# Reading an antibody interface on thioredoxin

A methionine in a loop of thioredoxin, right after a tyrosine on a strand, is the landmark of this site. Both met the variable domains of an antibody, which was mutated step by step. Nothing was tested at the bench: the structures and all changes in binding came from a computer model.

Target sequence: MAEEKPQAVKGEYMGSPTLTIFINNSDKYRFSFGLGKAKAILSYLEDIKKFVEENDKPAEPKKEG

Starting antibody: VH: EVQLVESGPGLVQPSQSLSITCTVSGFSLSDYDVHWVRQSPGKGLEWLGVILDDGRKHYNAAFISRLSITKDNSKSQVFFKMNSLQPNDTAVYYCDRDDDRLHAIVYWGQGTLVTVSA VL: DVLMTQSPLSLPVSLGDQASISCRSSQTLSENPEDRYLEWYLQKPGQSPKLLIYKVSNRLYGVPDRFSGSGSGTDFTLKISRVEAEDLGVYYCFQVRGRQATFGGGTKLEIK

Predicted complex (target, then binder):
Amino acid sequence: MAEEKPQAVKGEYMGSPTLTIFINNSDKYRFSFGLGKAKAILSYLEDIKKFVEENDKPAEPKKEG
Amino acid sequence: EVQLVESGPGLVQPSQSLSITCTVSGFSLSDYDVHWVRQSPGKGLEWLGVILDDGRKHYNAAFISRLSITKDNSKSQVFFKMNSLQPNDTAVYYCDRDDDRLHAIVYWGQGTLVTVSA
Amino acid sequence: DVLMTQSPLSLPVSLGDQASISCRSSQTLSENPEDRYLEWYLQKPGQSPKLLIYKVSNRLYGVPDRFSGSGSGTDFTLKISRVEAEDLGVYYCFQVRGRQATFGGGTKLEIK
Repeated sequence: MAEEKPQAVKGEYMGSPTLTIFINNSDKYRFSFGLGKAKAILSYLEDIKKFVEENDKPAEPKKEG
Repeated sequence: EVQLVESGPGLVQPSQSLSITCTVSGFSLSDYDVHWVRQSPGKGLEWLGVILDDGRKHYNAAFISRLSITKDNSKSQVFFKMNSLQPNDTAVYYCDRDDDRLHAIVYWGQGTLVTVSA
Repeated sequence: DVLMTQSPLSLPVSLGDQASISCRSSQTLSENPEDRYLEWYLQKPGQSPKLLIYKVSNRLYGVPDRFSGSGSGTDFTLKISRVEAEDLGVYYCFQVRGRQATFGGGTKLEIK
């Protein structure tokens, strides 16, 4: 059962705003970015959705000889 | 490969200005912050300032009156200028890049020794 | 405007000992771990400093697990569970708060 998603955390580094999100609904695995990268991520949102759709599949069974 | 290389004058006379050029390779200055740090026997490591990816600058409060950091992204160069040097400004000066995921300094230049004659 | 005070200045050890290095900030770092920019660096003779720990307790990839960082508020500690010869050198803590950053004065880890 998946853990509840941690809430995104607003922060700052050297006076610039940052946002931290969590990977696999775990507060141990974090991904942080500033405003510029956030804008880039949003501008590529459809490509990201497609990437996830295409690759989020169970591994195919191996063929038997 | 990420590299930063400092080029400075070596010797500076008292009360004169210091200029150091940091030439970077393996990354774009428009994507990363660059910090300046110096090291002296008397004070160890001292953070001097940072120029951000977007060009904003922040200086150590103790140095703000005599320090200027600028850059030219198209030349891959960061420029460090400090005025009114005195003998206690003798140090190895580094330009450093942080890691945008860690917000910590990971890449250090080799440093350039600046000696202010007594 | 934040001062960072390291202790001890010199820490003589035998190989295999546990070592503990303290860093104290004159101002409280953020209560939010994501904004707690406290780092530890090791500088060996003739080399530039190298990052070991970032955000108080996160080891940089490739740093041995015998290094651990901890702390909150104003008190932070680097521990080395079993000192090895390659661990000798000068350790610096470093913090970023607001638009300022400060190194501690350094701790020399050396063989007694």

Heavy and light chain residues carry the prefixes H: and L:, while target residues have none. Numbering is sequential along each chain and follows no antibody scheme.

At the outset, Met14 lay against H:Trp47, H:Val50, H:His58 and L:Val96, and Tyr13 against H:His103, L:Tyr37 and L:Val96. Salt bridges tied H:Asp100 to Lys37 and L:Glu34 to Arg30. Each mutant was compared with the baseline, the best design up to that point, which was initially this antibody.

## The salt bridges and the strand edge

The first mutant had asparagine in place of both H:Asp33 and H:Asp100, threonine in place of L:Asn32 and methionine in place of L:Tyr37. It was predicted to bind worse. The model could not place it reliably, but the mutations removed the charge facing Lys37 and the tyrosine that hydrogen-bonded to the Glu12 backbone. Either loss may have mattered.

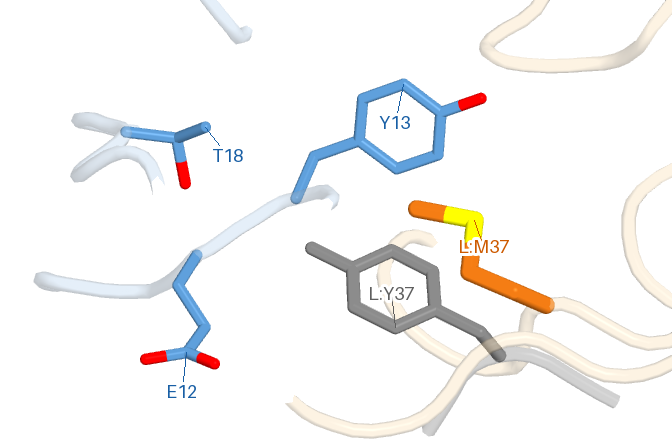
Methionine in place of L:Tyr37 near Glu12, Tyr13 and Thr18, with the old side chain gray, the new one orange and target residues blue. Dashes in these pictures mark polar contacts in a single prediction; some don't hold up in repeat predictions, and the text doesn't count them.

Serine in place of H:Leu52, proline in place of L:Glu34, isoleucine in place of L:Gly98 and leucine in place of L:Arg99 also gave worse predicted binding. No dependable structure emerged. Proline could not have kept the glutamate's salt bridge to Arg30, one plausible cost among several.

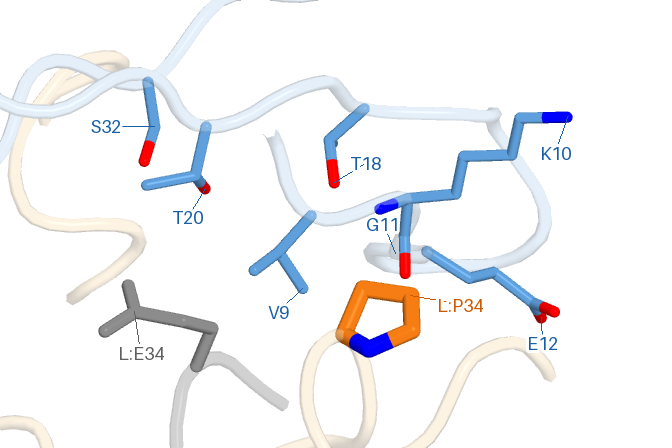
Proline in place of L:Glu34, overlaid on the baseline pose near Val9, Thr20 and Ser32.

With histidine in place of H:Asp98, valine in place of H:Asp100 and glutamate in place of L:Gly98, the antibody was again predicted to bind worse. Its position was uncertain. Valine gave up the Lys37 salt bridge, and the glutamate may have been repelled by nearby Glu12.

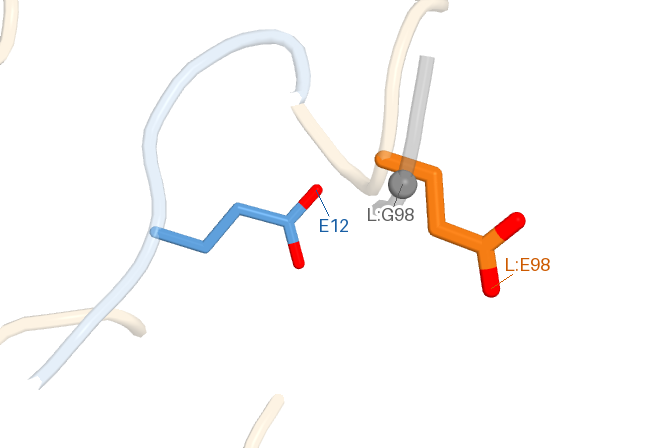
Glutamate in place of L:Gly98, beside Glu12.

The next mutant carried glutamine in place of H:His103, serine in place of L:Glu34 and tyrosine in place of both L:Asn32 and L:Arg99. Predicted binding was worse, and the pose unresolved. It lacked both the ring against Tyr13 and the acid beside Arg30, which might explain the decline.

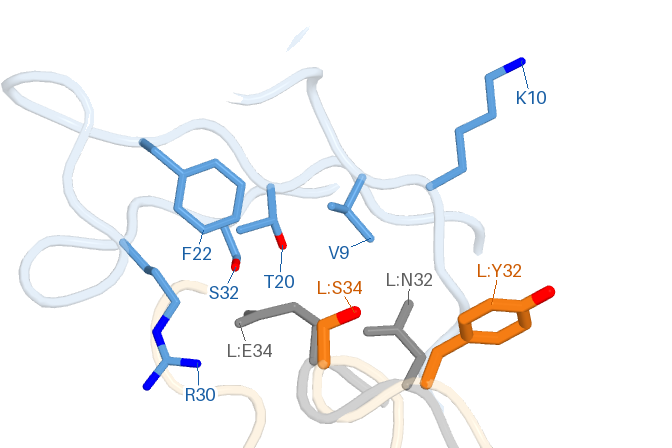
Serine in place of L:Glu34 and tyrosine in place of L:Asn32, near Val9, Lys10, Thr20 and Arg30.

## CDR-H3 and the surface around Phe33

Tryptophan in place of H:Arg101, with glutamate in place of L:Pro33, was predicted to bind about as well as the baseline. Neither old residue had made a stable contact. The tryptophan reached Phe31, Ser32, Phe33 and Lys37, and the glutamate paired with Arg30. These added contacts brought no evident gain, so the mutant was set aside.

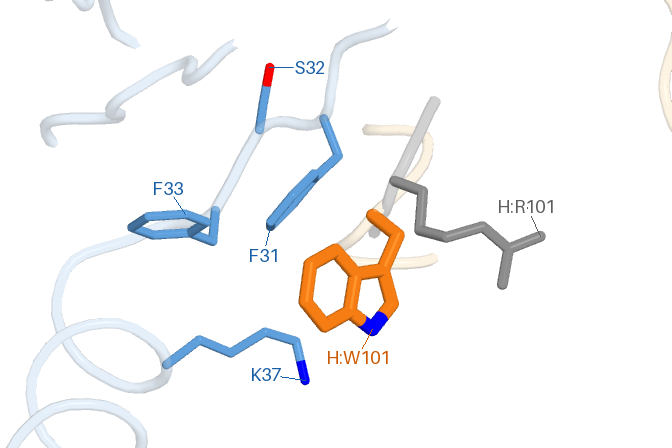
Tryptophan in place of H:Arg101, with Phe31, Ser32, Phe33 and Lys37.

Another mutant combined tryptophan in place of H:Arg101, phenylalanine in place of H:His103 and aspartate in place of L:Glu34. It was predicted to bind far better and became the baseline. The tryptophan lay against Phe31, Phe33 and Lys37. Where histidine had met only Tyr13, phenylalanine also reached Thr18, Ser32 and Phe33. The shorter acid let go of Val9 but kept Thr20 and the Arg30 salt bridge. Two rings covering an aromatic surface offered a likely explanation, though no mutation was tested alone.

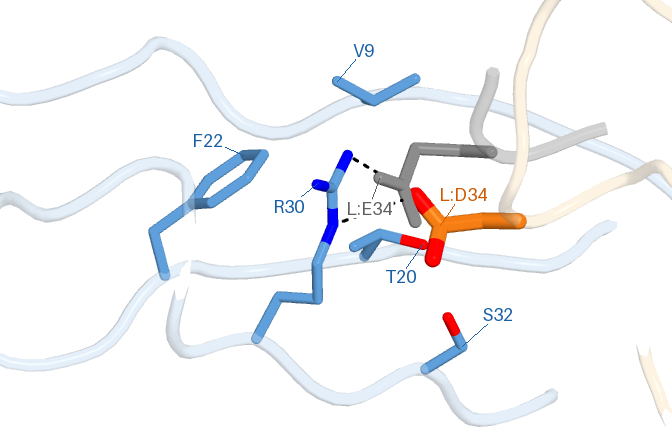
Aspartate in place of L:Glu34, near Val9, Thr20 and Arg30.

## The Met14 loop and the strand before it

Leucine in place of both H:Arg56 and H:Ala104 was predicted to bind far worse, and the model found no convincing placement. The arginine had hydrogen-bonded to Ser16 and the Gly15 backbone, which a leucine side chain cannot do. The other leucine may have crowded Tyr13, which alanine had only grazed.

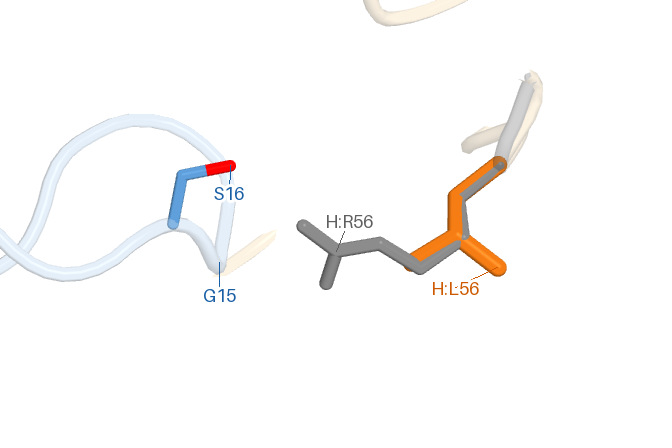
Leucine in place of H:Arg56, overlaid on the baseline pose beside Gly15 and Ser16.

Predicted binding was worse with histidine in place of L:Pro33 and phenylalanine in place of L:Tyr37. The histidine merely skimmed the strand. Phenylalanine kept Tyr13 but, lacking a hydroxyl, lost the hydrogen bond to the Glu12 backbone, and L:Asp35 lost its own bond there. New contacts, including a salt bridge from L:Arg99 to Glu12, apparently did not compensate, and L:Arg36 came close to the like-charged Arg30.

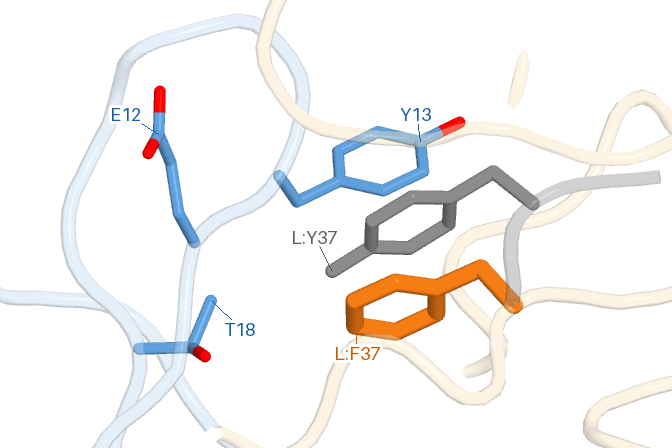
Phenylalanine in place of L:Tyr37, with Glu12, Tyr13 and Thr18.

A mutant with asparagine in place of H:Trp101, histidine in place of H:Phe103, glutamate in place of L:Asp34 and phenylalanine in place of L:Asp35 was predicted to bind far worse. Its pose could not be trusted. It gave up both newly acquired rings, along with the aspartate bonded to the Glu12 backbone, so several supports probably went at once.

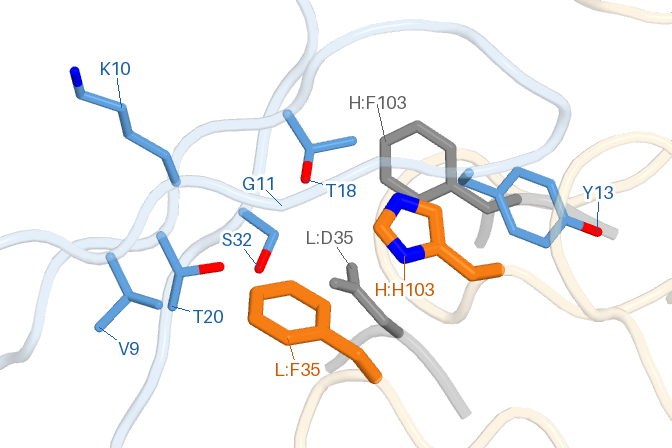
Histidine in place of H:Phe103 and phenylalanine in place of L:Asp35, near Gly11, Tyr13, Thr18 and Ser32.

Tyrosine in place of L:Gly98 and methionine in place of L:Ala101 led to worse predicted binding. The tyrosine hardly engaged the target. The new methionine did reach Met14, but H:Trp47 and L:Val96 lost touch with it, and L:Arg99 left Gly15. Extra bulk seemed to disturb an already filled pocket.

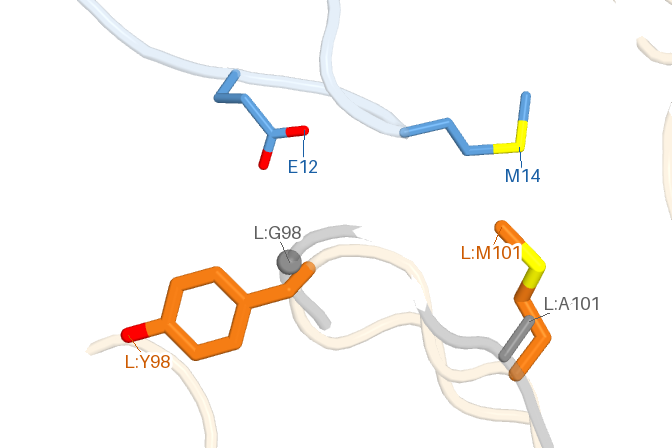
Tyrosine in place of L:Gly98 and methionine in place of L:Ala101, near Glu12 and Met14.

## Around Tyr13, Ser16 and Val9

Valine in place of H:Asp98, with glutamine in place of L:Asn32, was predicted to bind better, and both were carried forward. The old residues had only brushed the target. Valine now rested against Tyr13, the longer glutamine reached Val9, and H:His35 gained a hydrogen bond to Tyr13. A nonpolar neighbour plausibly suited the tyrosine ring better than a charge.

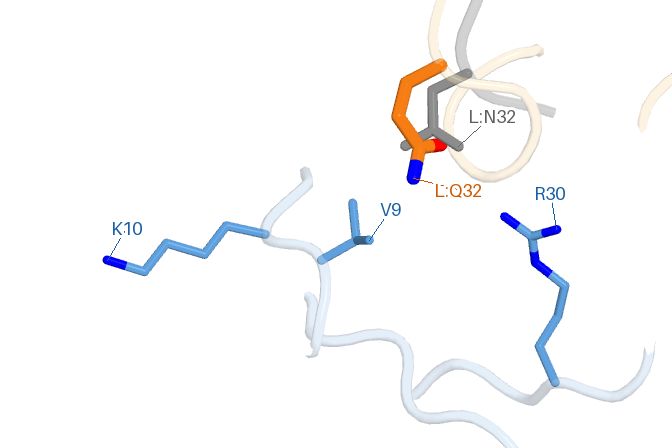
Glutamine in place of L:Asn32, near Val9, Lys10 and Arg30.

Next came phenylalanine in place of H:Asp33, asparagine in place of H:Leu52, glycine in place of H:Asp100 and asparagine in place of L:Asp35. This mutant was predicted to bind better and took over as the baseline. H:Phe33 covered Tyr13, Met14 and Ser16, where aspartate had scarcely reached. H:Asn52 turned a glancing contact into hydrogen bonds with Ser16 and the Met14 backbone, and H:Arg56 gained one to the Gly15 backbone. L:Asn35 bonded to the backbone at Lys10 instead of Glu12. Glycine surrendered the Lys37 salt bridge, which was therefore dispensable in this combination.

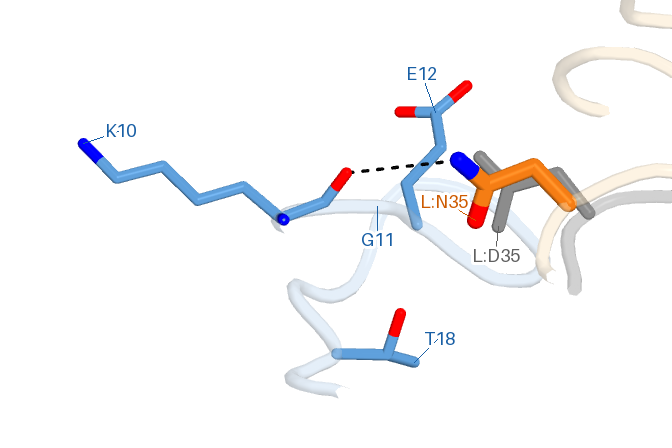
Asparagine in place of L:Asp35, along Lys10, Gly11 and Glu12.

The model predicted far worse binding for threonine in place of H:Val50, isoleucine in place of L:Asn35 and glutamate in place of L:Ala101. Isoleucine touched Gly11 but lost the Lys10 backbone bond. Threonine and glutamate both met Met14, while H:His35 shifted its packing from Met14 to Tyr13. Polar groups around a greasy methionine were a likely liability.

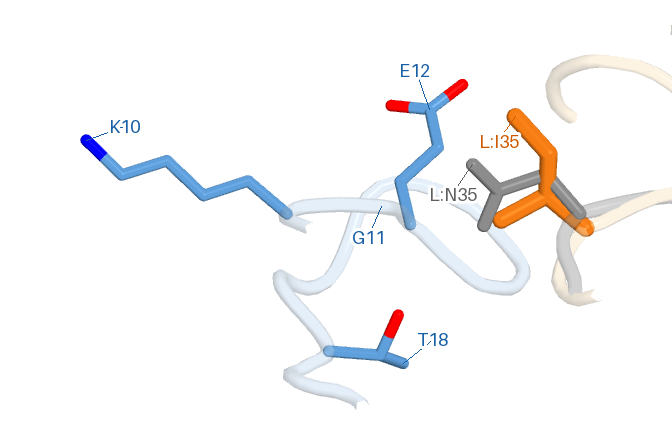
Isoleucine in place of L:Asn35, along Lys10, Gly11 and Glu12.

Leucine in place of L:Asp34, together with arginine in place of L:Gly98, was predicted to bind worse. Leucine exchanged Thr20 and the salt bridge for nonpolar contact with Val9, Phe22 and Arg30, while the arginine only skimmed Glu12. This suggested that charge pairing was worth more here than packing.

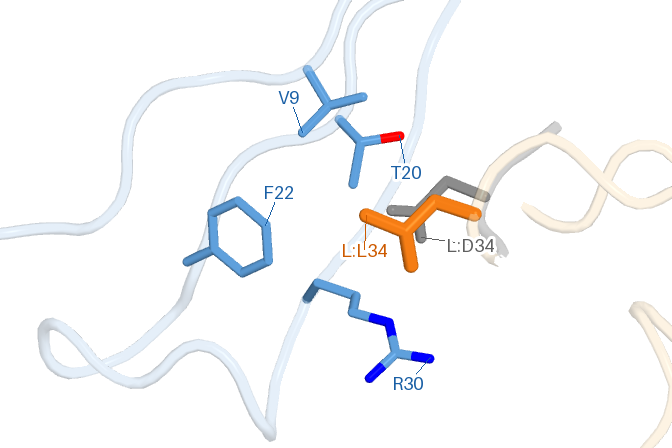
Leucine in place of L:Asp34, among Val9, Thr20, Phe22 and Arg30.

## The loop backbone and the Lys37 side

With tyrosine in place of H:Asn52 and leucine in place of H:Gly100, predicted binding was far worse. Leucine engaged the target no more than glycine had. Tyrosine kept a bond to the Met14 backbone but lost Ser16. H:Arg56 and H:His58 also lost their bonds to the loop backbone and H:Phe33 left Met14, as though the large ring had displaced its neighbours.

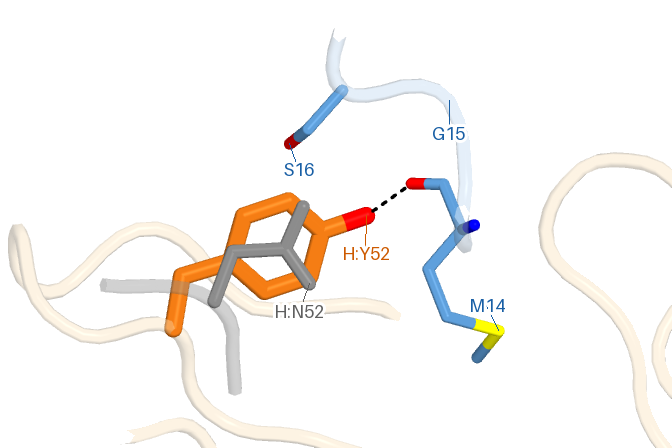
Tyrosine in place of H:Asn52, beside Met14, Gly15 and Ser16.

Tyrosine in place of H:Gly100 and phenylalanine in place of L:Gln32 were together predicted to bind far worse. Both added contacts: the tyrosine lay against Lys37 and bonded to it through its own backbone, and the phenylalanine reached beyond Val9 to Thr20 and Phe22. However, the hydrogen bonds from L:Asn35 to Lys10 and from L:Lys55 to Ser32 disappeared, perhaps because the rings shifted the fit.

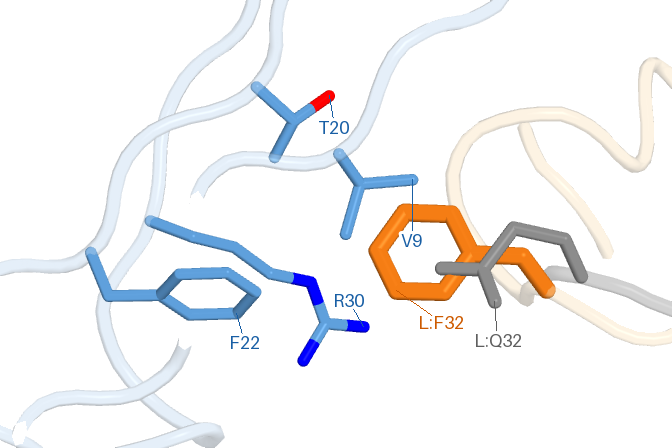
Phenylalanine in place of L:Gln32, near Val9, Thr20, Phe22 and Arg30.

A mutant bearing aspartate in place of H:Asn52, histidine in place of H:Phe103 and serine in place of L:Arg99 was also predicted to bind far worse. Histidine kept the ring's partners, so contacts revealed little there, and serine loosened the hold on Gly15. Aspartate, which cannot donate hydrogen bonds as an amide does, lost those to Met14 and Ser16. H:Arg56 lost its bonds too, making this unravelled network a probable cause.

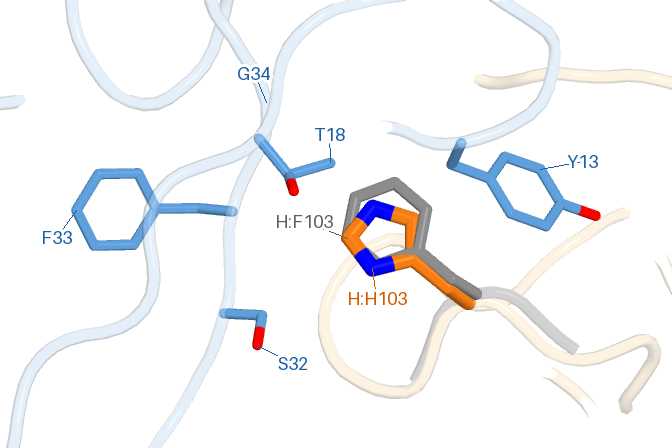
Histidine in place of H:Phe103, among Tyr13, Thr18, Ser32 and Phe33.

Far worse binding was likewise predicted for aspartate in place of H:Phe33, alanine in place of H:Val98, tyrosine in place of H:Phe103 and lysine in place of L:Tyr37. Alanine and lysine still touched Tyr13, and the new tyrosine added a bond to the Gly34 backbone. Yet aspartate left Tyr13 and Met14 largely uncovered, lysine lost the Glu12 backbone bond, and H:Asn52 released Ser16. Those losses presumably outweighed the gain.

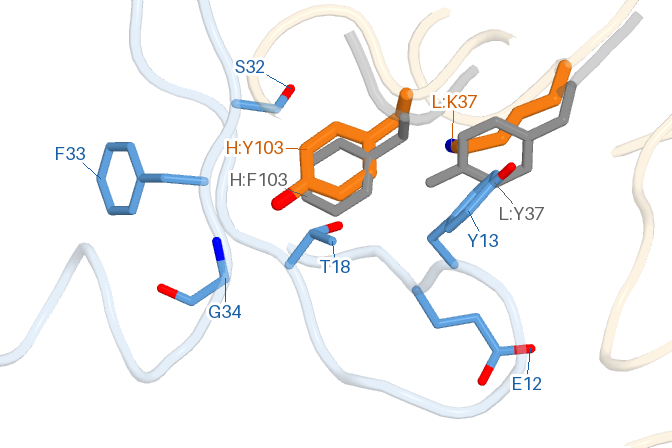
Tyrosine in place of H:Phe103 and lysine in place of L:Tyr37, near Glu12, Tyr13, Phe33 and Gly34.

## What this surface asks of a binder

The best design combined H:Phe33, H:Asn52, H:Val98, H:Gly100, H:Trp101, H:Phe103, L:Gln32, L:Asp34 and L:Asn35. It was predicted to bind far better than the starting antibody, with moderate confidence in the modelled interface.

Final antibody: VH: EVQLVESGPGLVQPSQSLSITCTVSGFSLSDYFVHWVRQSPGKGLEWLGVINDDGRKHYNAAFISRLSITKDNSKSQVFFKMNSLQPNDTAVYYCDRVDGWLFAIVYWGQGTLVTVSA VL: DVLMTQSPLSLPVSLGDQASISCRSSQTLSEQPDNRYLEWYLQKPGQSPKLLIYKVSNRLYGVPDRFSGSGSGTDFTLKISRVEAEDLGVYYCFQVRGRQATFGGGTKLEIK

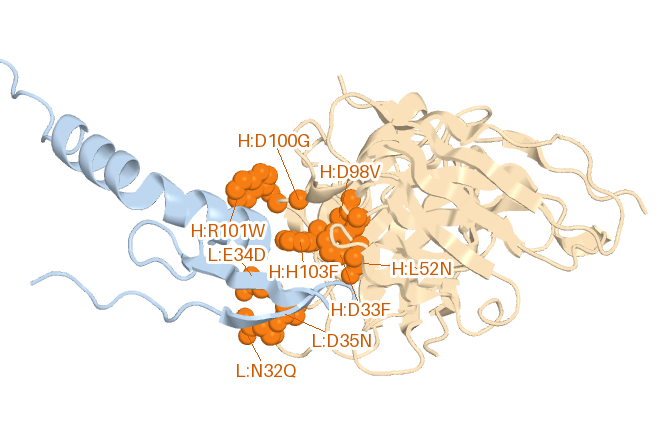
The whole final complex, with the target pale blue, the antibody pale orange and side chains that differ from the start as orange spheres.

Mutations always came in groups, so each position's preference remained an inference. The predictions favored aromatic and nonpolar cover for Tyr13 and the Phe31 to Phe33 strand, supplied by H:Phe33, H:Val98, H:Trp101 and H:Phe103. They also favored keeping the Met14 pocket of H:Trp47, H:Val50, H:His58 and L:Val96.

Around that core, they favored hydrogen-bonding side chains: H:Asn52 and H:Arg56 for the Met14 to Ser16 loop, and L:Asn35 and L:Tyr37 for the backbone of Lys10 and Glu12. An acid at L:34 suited Arg30, whereas Lys37 did not require one.

The predictions disfavored bulk at H:52, H:100, L:98 and L:101, added polarity inside the Met14 pocket, and new contacts bought at the expense of the hydrogen bonds along the target's backbone.